# Mutating a nanobody against a PilZ domain protein

The starting design was a nanobody that set all three binding loops (CDRs) against strands and loops of its target, a PilZ domain-containing protein from Gammaproteobacteria. All structures and binding effects here came from prediction, not laboratory measurement.

Target: MQTTARQYEEKRNFIRMNVDTGITFTKMGGQERHEARCRNLSGAGMLLETKKKLSAGERLRVNIPSDGPNFSPLNATVEVIRVDAIPDLHKFIVGVVIRQIEN

Starting design: EVQVVESGGGLVQPGGSLRLSCAASGFTSSTIILMIAWYRQAPGNQHERVAIIHIAGFTDYRDSVKGRFTISRDNAKNTGYLQMNSLKSEDTAVYYCATHLLDQDGGDGEYYYWGQGTQVTVSS

Predicted starting complex, target first:
Amino acid sequence: MQTTARQYEEKRNFIRMNVDTGITFTKMGGQERHEARCRNLSGAGMLLETKKKLSAGERLRVNIPSDGPNFSPLNATVEVIRVDAIPDLHKFIVGVVIRQIEN
Amino acid sequence: EVQVVESGGGLVQPGGSLRLSCAASGFTSSTIILMIAWYRQAPGNQHERVAIIHIAGFTDYRDSVKGRFTISRDNAKNTGYLQMNSLKSEDTAVYYCATHLLDQDGGDGEYYYWGQGTQVTVSS
Repeated sequence: MQTTARQYEEKRNFIRMNVDTGITFTKMGGQERHEARCRNLSGAGMLLETKKKLSAGERLRVNIPSDGPNFSPLNATVEVIRVDAIPDLHKFIVGVVIRQIEN
Repeated sequence: EVQVVESGGGLVQPGGSLRLSCAASGFTSSTIILMIAWYRQAPGNQHERVAIIHIAGFTDYRDSVKGRFTISRDNAKNTGYLQMNSLKSEDTAVYYCATHLLDQDGGDGEYYYWGQGTQVTVSS
């Protein structure tokens, strides 16, 4: 093995992919369905855009629709790690991390 | 011990096709492969990402391969594939499969593994 594995690990930020897909989520312990748009994926990380105000540390159940004939929708428990408001648009940019995949 | 092994490389003429496979093994039942990516490196060039696929099926491609290459995965077999059609001399490189894993068992750790690479040569 040459040094590519080490280089790849050091460049893990380059594993990020831009997406544009609608997802739904509920707060842990809640029943109300909320909508978000997923803007990118990076490993277990997801960047969401939503009108729903969230707080760091909250856990959400997320449904990510499948993209392809051989994939089921992905159900996951995620944790909110940061929230940034966009006041002019009445939206929030929310960073979450996948903690568990439920299929 | 987690292992990632690429296969399917070879010598083809321009316009030909190859299918690369990426077999990942040595995981525990708590490990999920979140993403599979193909990178390549030609002599004198830096590594570049060719394609990436998420566990939910979302994909992204380098512009120079869009429409010619197709990444896919079989989640049940922990295997990824890169179908390469309409190959050009510029596609000559060593191709590496990289896996991004989530270990859900207590630690919530994320891990990266990739293999030794497989040579693809497009030459008339």

Numbering is sequential along each chain, not by antibody convention, and residues are the binder's unless marked as the target's.

Met35 in CDR1 lay against target Ile15, Met17 and Leu41 through Gly43. In CDR2, His54 met target Leu41, while Phe58 rested on target Val19, Thr21, Ile64 and Asp67. In CDR3, His100 touched target Ile15 and Gly43, and Glu110 hydrogen-bonded to the backbone of target Ala44.

Each candidate was built from and compared with the parent sequence, the best design so far. Mutations were carried forward only where stated.

## Phe58 to Glu, His100 to Asn, Tyr112 to Phe

When these mutations were modeled, the complex was greatly destabilized. No reliable pose emerged, but placing a charge near target Val19 and acidic Asp67 was a plausible cost.

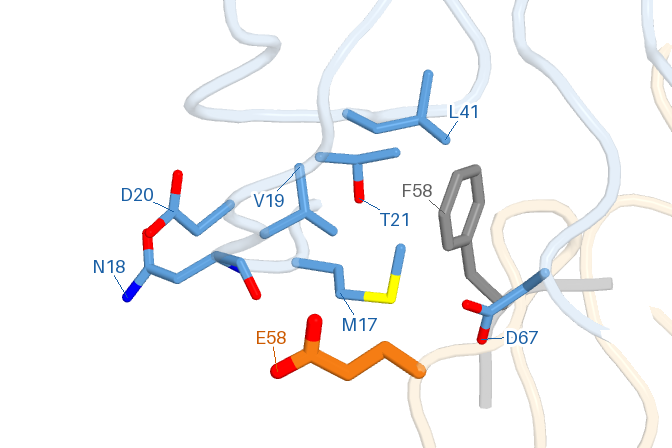
Phe58 to Glu near target Val19, Thr21 and Asp67, with the old side chain gray, the new orange and target residues blue. The close-ups each come from a single predicted structure, whose polar contacts are dashed; the description keeps to bonds found in a majority of the models.

## Phe58 to Tyr, Asp108 to Gly

Once these mutations were made, the predicted interaction was strengthened, and this candidate became the parent sequence. Tyr58 kept an aromatic ring while adding hydrogen bonds to target Thr21 and the backbone of target Pro65. Position 108 only grazed the target before and after, so the new hydroxyl seemed the likelier contributor.

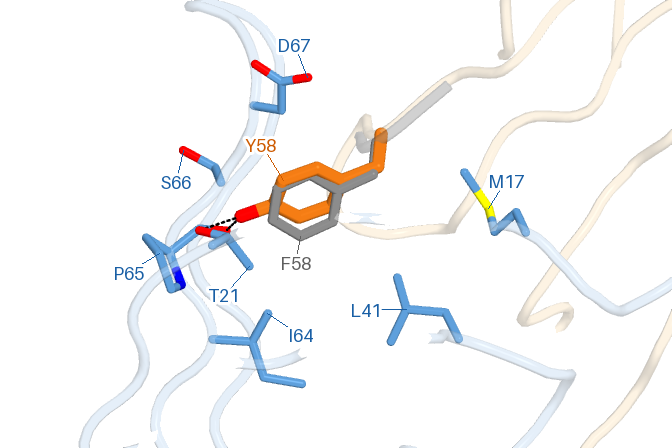
Phe58 to Tyr beside target Thr21, Pro65 and Asp67.

## Ile32 to Thr, Ile55 to Arg, Tyr58 to Lys

Applied together, these mutations were predicted to be highly detrimental to binding. The binder could not be placed with confidence. Ile32 and Ile55 had touched target Ile101 and Leu74, respectively, so polar replacements probably sacrificed hydrophobic packing, as did losing the Tyr58 ring.

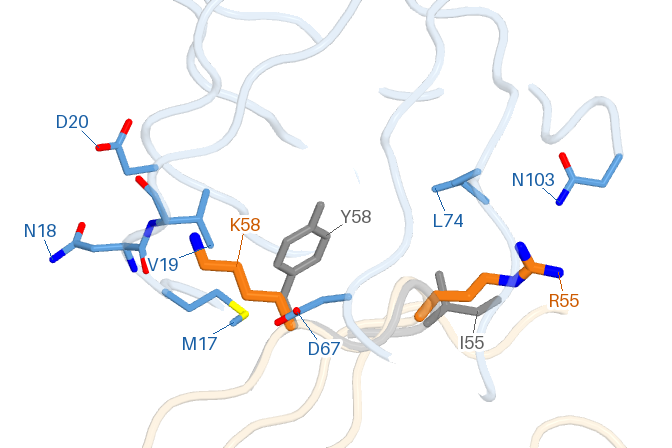
Tyr58 to Lys and Ile55 to Arg, laid onto the earlier pose, near target Val19, Asp67 and Leu74.

## Ile53 to Leu, Tyr112 to Phe, Tyr113 to Pro

With these mutations, predicted binding got worse. Leu53 engaged target Phe71 more fully and Phe112 reached target Tyr8, but Arg73 lost target Phe71 and Glu110 lost target Ala44. The proline may have reshaped CDR3, costing more than the new contacts returned.

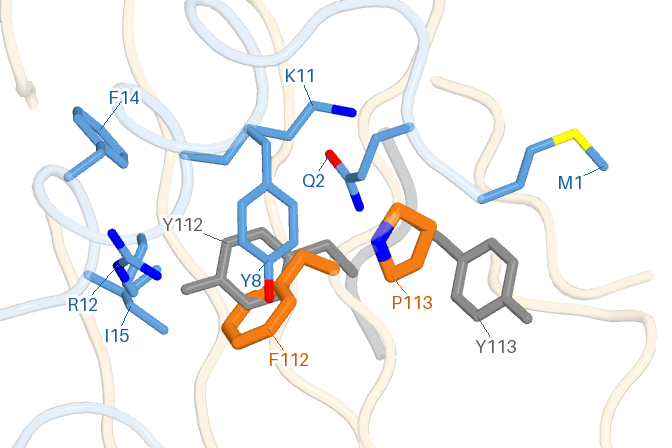
Tyr112 to Phe and Tyr113 to Pro near target Tyr8, Lys11 and Ile15.

## Tyr58 to Arg, Thr59 to Leu

This pair likely disfavored complex formation, and strongly. No dependable pose was found. Thr59 had only brushed target Met17, so suspicion fell on exchanging the well-packed tyrosine for a flexible, charged chain.

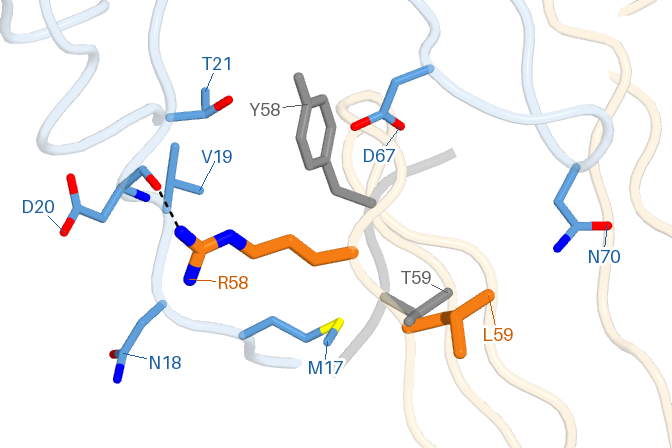
Tyr58 to Arg and Thr59 to Leu near target Met17, Thr21 and Asp67.

## Met35 to Leu, Tyr58 to Phe

This mutant was expected to bind far less avidly than the parent sequence. Of methionine's contacts, branched Leu35 kept only target Ile15. Phe58 still packed but lacked the hydrogen bonds to target Thr21 and Pro65, so both mutations plausibly contributed.

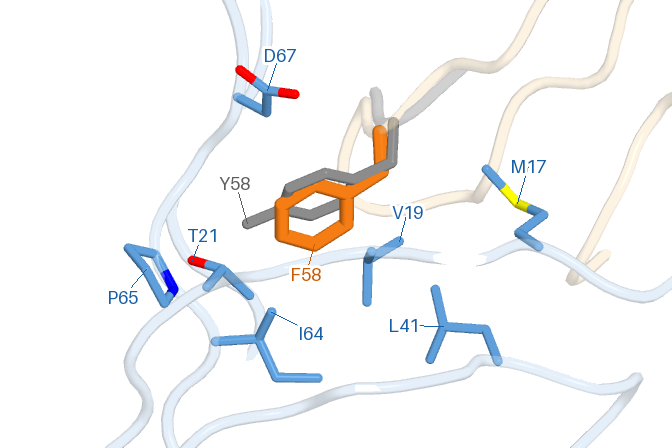
Tyr58 to Phe beside target Val19, Thr21 and Pro65.

## Leu34 to Tyr, Tyr58 to Leu

When this pair was modeled, the complex was severely destabilized, leaving no trustworthy pose. Tyr34 may have crowded target Ala44, where leucine had rested, and Leu58 offered neither a ring nor a hydroxyl.

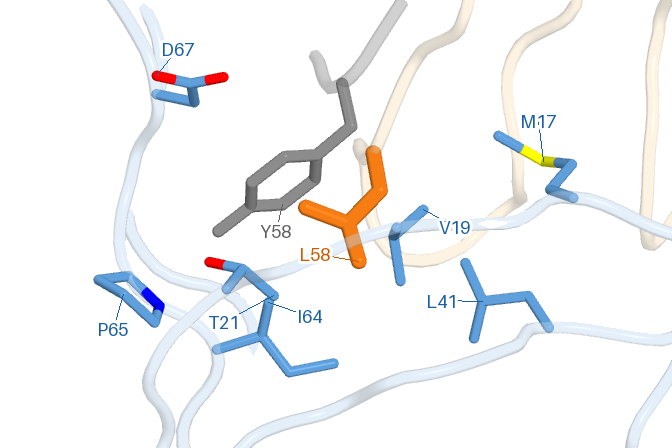
Tyr58 to Leu near target Thr21, Ile64 and Pro65.

## Met35 to Tyr, Ile55 to Ala

Once both mutations were made, the computed interaction was undermined. Tyr35 kept most of methionine's partners but lost target Ser42. The short Ala55 scarcely reached target Leu74, and a new contact there from Ala56 apparently did not compensate.

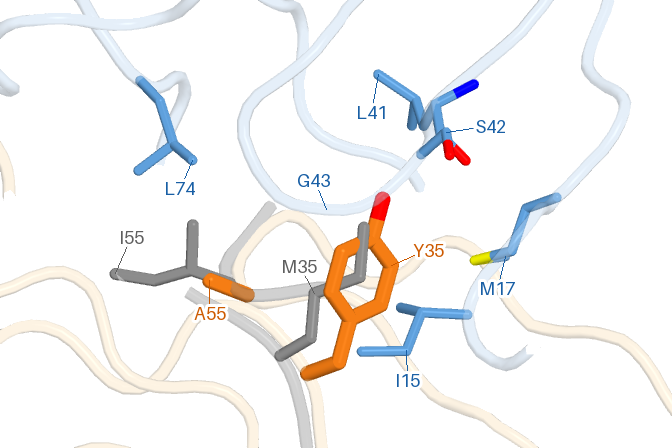
Met35 to Tyr and Ile55 to Ala near target Met17, Ser42 and Leu74.

## His54 to Ser, His100 to Glu

These mutations were predicted to be very detrimental to binding. Glu100 gained a hydrogen bond to the backbone of target Gly43, but Ser54 nearly lost target Leu41. A small polar side chain probably left that hydrophobic patch poorly covered.

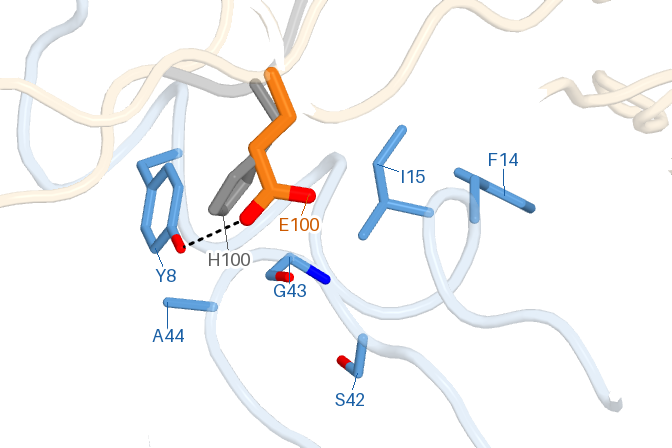
His100 to Glu beside target Ile15 and Gly43.

## His54 to Phe, Gly109 to Glu, Tyr112 to Gln

With these mutations, predicted binding got better, and the candidate became the parent sequence. Where histidine had met only target Leu41, Phe54 also reached target Met17, Ile64 and Leu74, a cluster suited to a nonpolar ring. Gln112 traded packing against target Lys11 and Ile15 for a hydrogen bond to the backbone of target Asn13, while Glu109 made no lasting contact.

The pose also shifted: Asp60 bonded to the backbone of target Asn18, and Tyr39 and Arg49 released target Phe14. No single mutation could be credited.

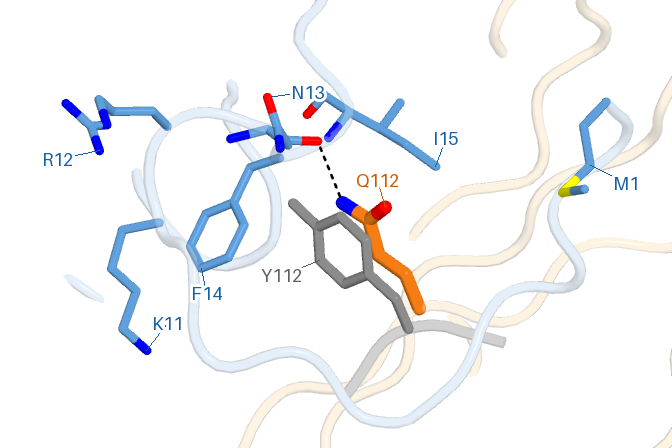
Tyr112 to Gln near target Lys11, Asn13 and Ile15.

## Met35 to Gln, His100 to Glu, Gly106 to Pro

This combination likely disfavored complex formation. Gln35 and Glu100 both hydrogen-bonded to the target backbone, and Pro106 had no stable partner. However, position 35 gave up target Ile15, Met17 and Leu41, suggesting that polar bonds could not replace that packing.

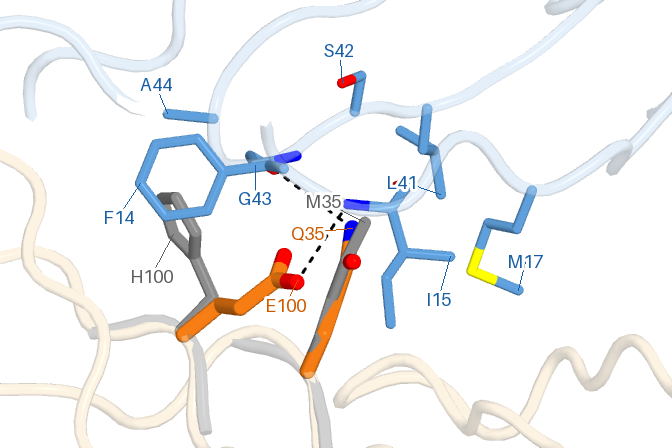
Met35 to Gln and His100 to Glu near target Ile15, Leu41 and Gly43.

## His100 to Glu, Gly106 to Pro

This mutant was expected to bind less avidly than the parent sequence. Glu100 bonded to the backbone of target Ile15 and Gly43, but Met35 lost both residues and Phe54 lost target Ile64. Even with methionine retained, new hydrogen bonds seemed to come at the expense of packing.

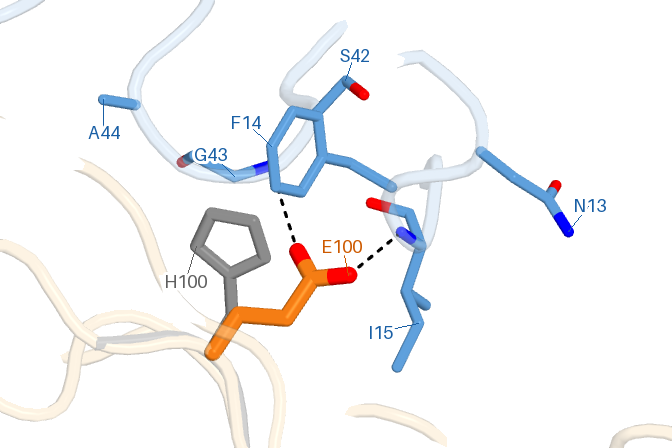
His100 to Glu beside target Phe14, Ile15 and Gly43.

## Gly106 to Pro, Glu110 to Ala

When these mutations were modeled, the complex was destabilized. Ala110 still touched target Phe14 and Ala44 but lost the hydrogen bond to the latter, and Met35 again left target Ile15 and Gly43. Pro106 may have acted indirectly by stiffening CDR3.

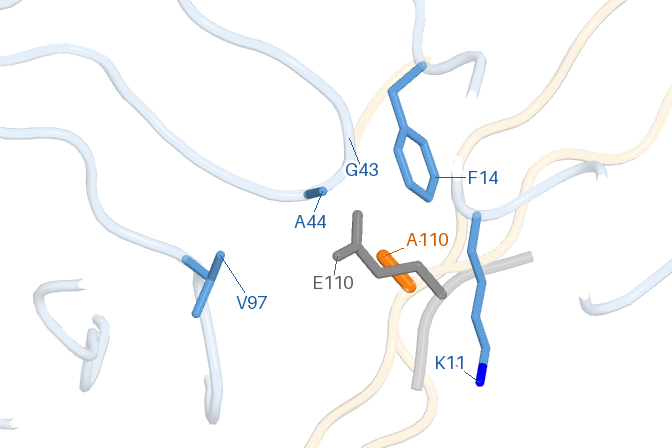
Glu110 to Ala beside target Phe14 and Ala44.

## Met35 to Phe, Tyr58 to Ser, Glu110 to Gly

Once these mutations were made, the predicted interaction was badly undermined, and the binder's placement became uncertain. Serine retained a hydroxyl but was probably too short to bridge target Thr21 and Pro65. The other mutations also altered established contact positions.

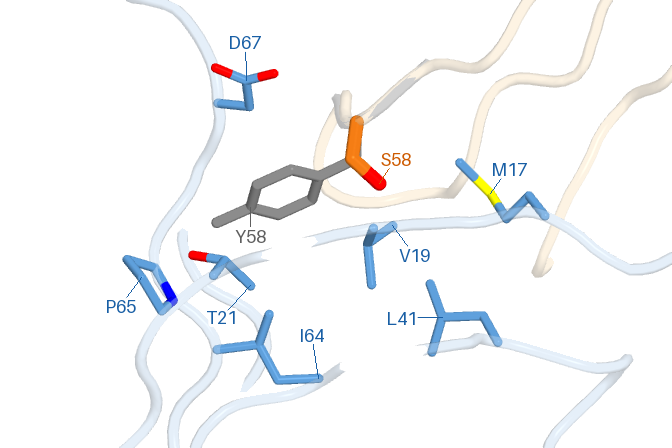
Tyr58 to Ser, laid onto the earlier pose, near target Thr21 and Pro65.

## Phe54 to Tyr, Gly57 to Leu

Applied to this binder, the pair was predicted to be highly detrimental. Without a reliable pose, the cause stayed open. Tyr54 may have buried a hydroxyl in the hydrophobic cluster, or Leu57 may have strained CDR2 where glycine had skimmed target Asp67 and Phe71.

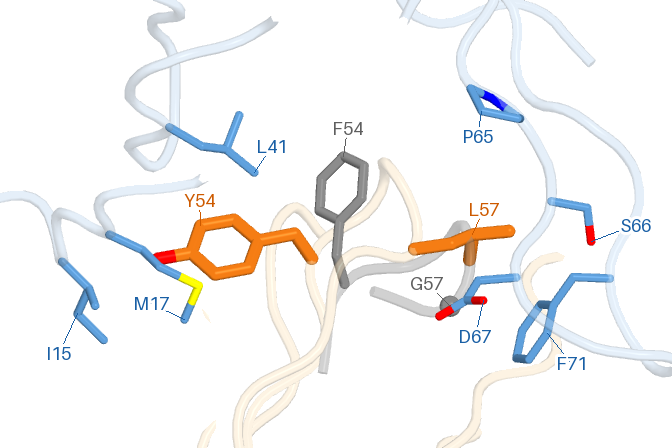
Phe54 to Tyr and Gly57 to Leu near target Met17, Leu41, Asp67 and Phe71.

## Met35 to Phe, Tyr58 to Ser, His100 to Gln

For this combination, predicted binding got much worse, and no convincing pose formed. Phe35 and Ser58 had now fared badly alongside different CDR3 mutations, pointing toward a poorly fitting ring at 35, the missing ring at 58, or both.

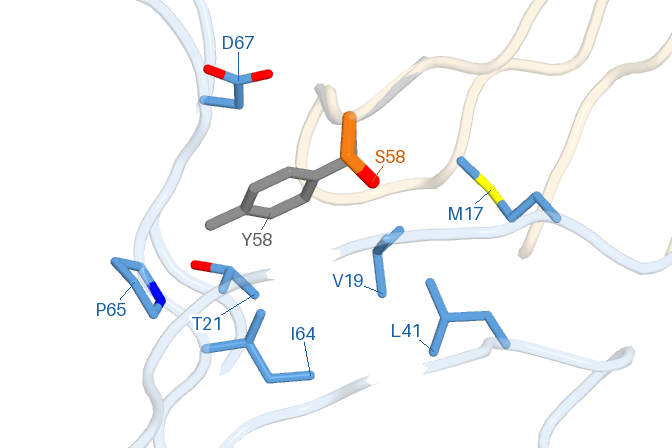
Tyr58 to Ser, laid onto the earlier pose, near target Val19, Ile64 and Asp67.

## Ile32 to Tyr, Ala56 to Ser, Tyr58 to Lys

These mutations likely disfavored complex formation by a wide margin. Tyr32 kept target Ile101, and Ser56 kept the backbone bond to target Asp67. Lys58, the likeliest cause, touched only target Met17 and Val19, without tyrosine's hydrogen bonds.

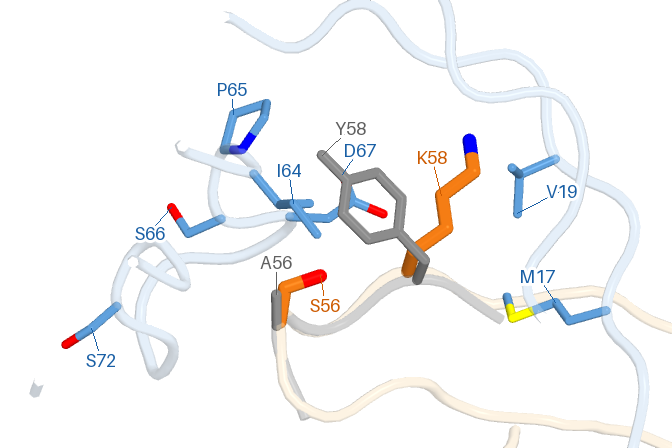
Tyr58 to Lys and Ala56 to Ser near target Met17, Val19 and Asp67.

## Met35 to Gln, Glu110 to Ala

This mutant was expected to bind less avidly than the parent sequence. Gln35 bonded to the backbone of target Ser42 but left target Ile15, Met17 and Leu41, while Ala110 lost the bond to target Ala44. Either loss could have mattered.

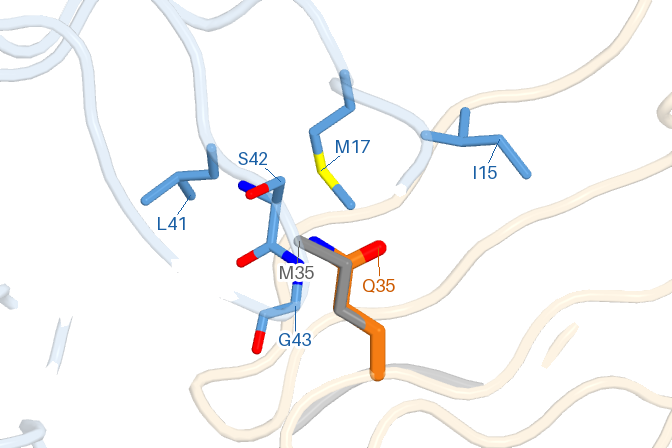
Met35 to Gln beside target Leu41, Ser42 and Gly43.

## The final design and what the target wants

The best design combined His54 to Phe, Phe58 to Tyr, Asp108 to Gly, Gly109 to Glu and Tyr112 to Gln. It was predicted to bind far better than the start, with a confidently modeled interface.

Final design: EVQVVESGGGLVQPGGSLRLSCAASGFTSSTIILMIAWYRQAPGNQHERVAIIFIAGYTDYRDSVKGRFTISRDNAKNTGYLQMNSLKSEDTAVYYCATHLLDQDGGGEEYQYWGQGTQVTVSS

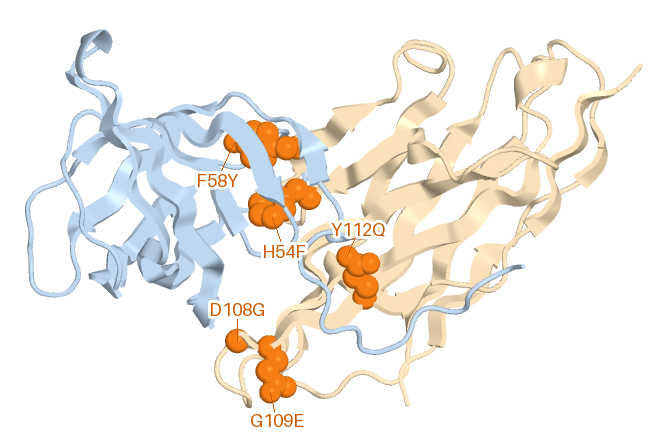
The final complex, with the target pale blue, the binder pale orange and side chains differing from the start as orange spheres.

Because mutations always came in groups, preferences at single positions remained inferences. The predictions favored tyrosine at 58, supplying both a ring and hydrogen bonds to target Thr21 and Pro65, and a nonpolar ring at 54 against target Met17, Leu41, Ile64 and Leu74. They also favored flexible, hydrophobic Met35, the bulk of Ile55, His100 beside target Gly43, and Glu110 bonding to target Ala44.

They disfavored charged or smaller residues at 58, polar, branched or aromatic replacements at 35, and prolines at 106 or 113. Above all, they argued against trading hydrophobic packing for extra hydrogen bonds.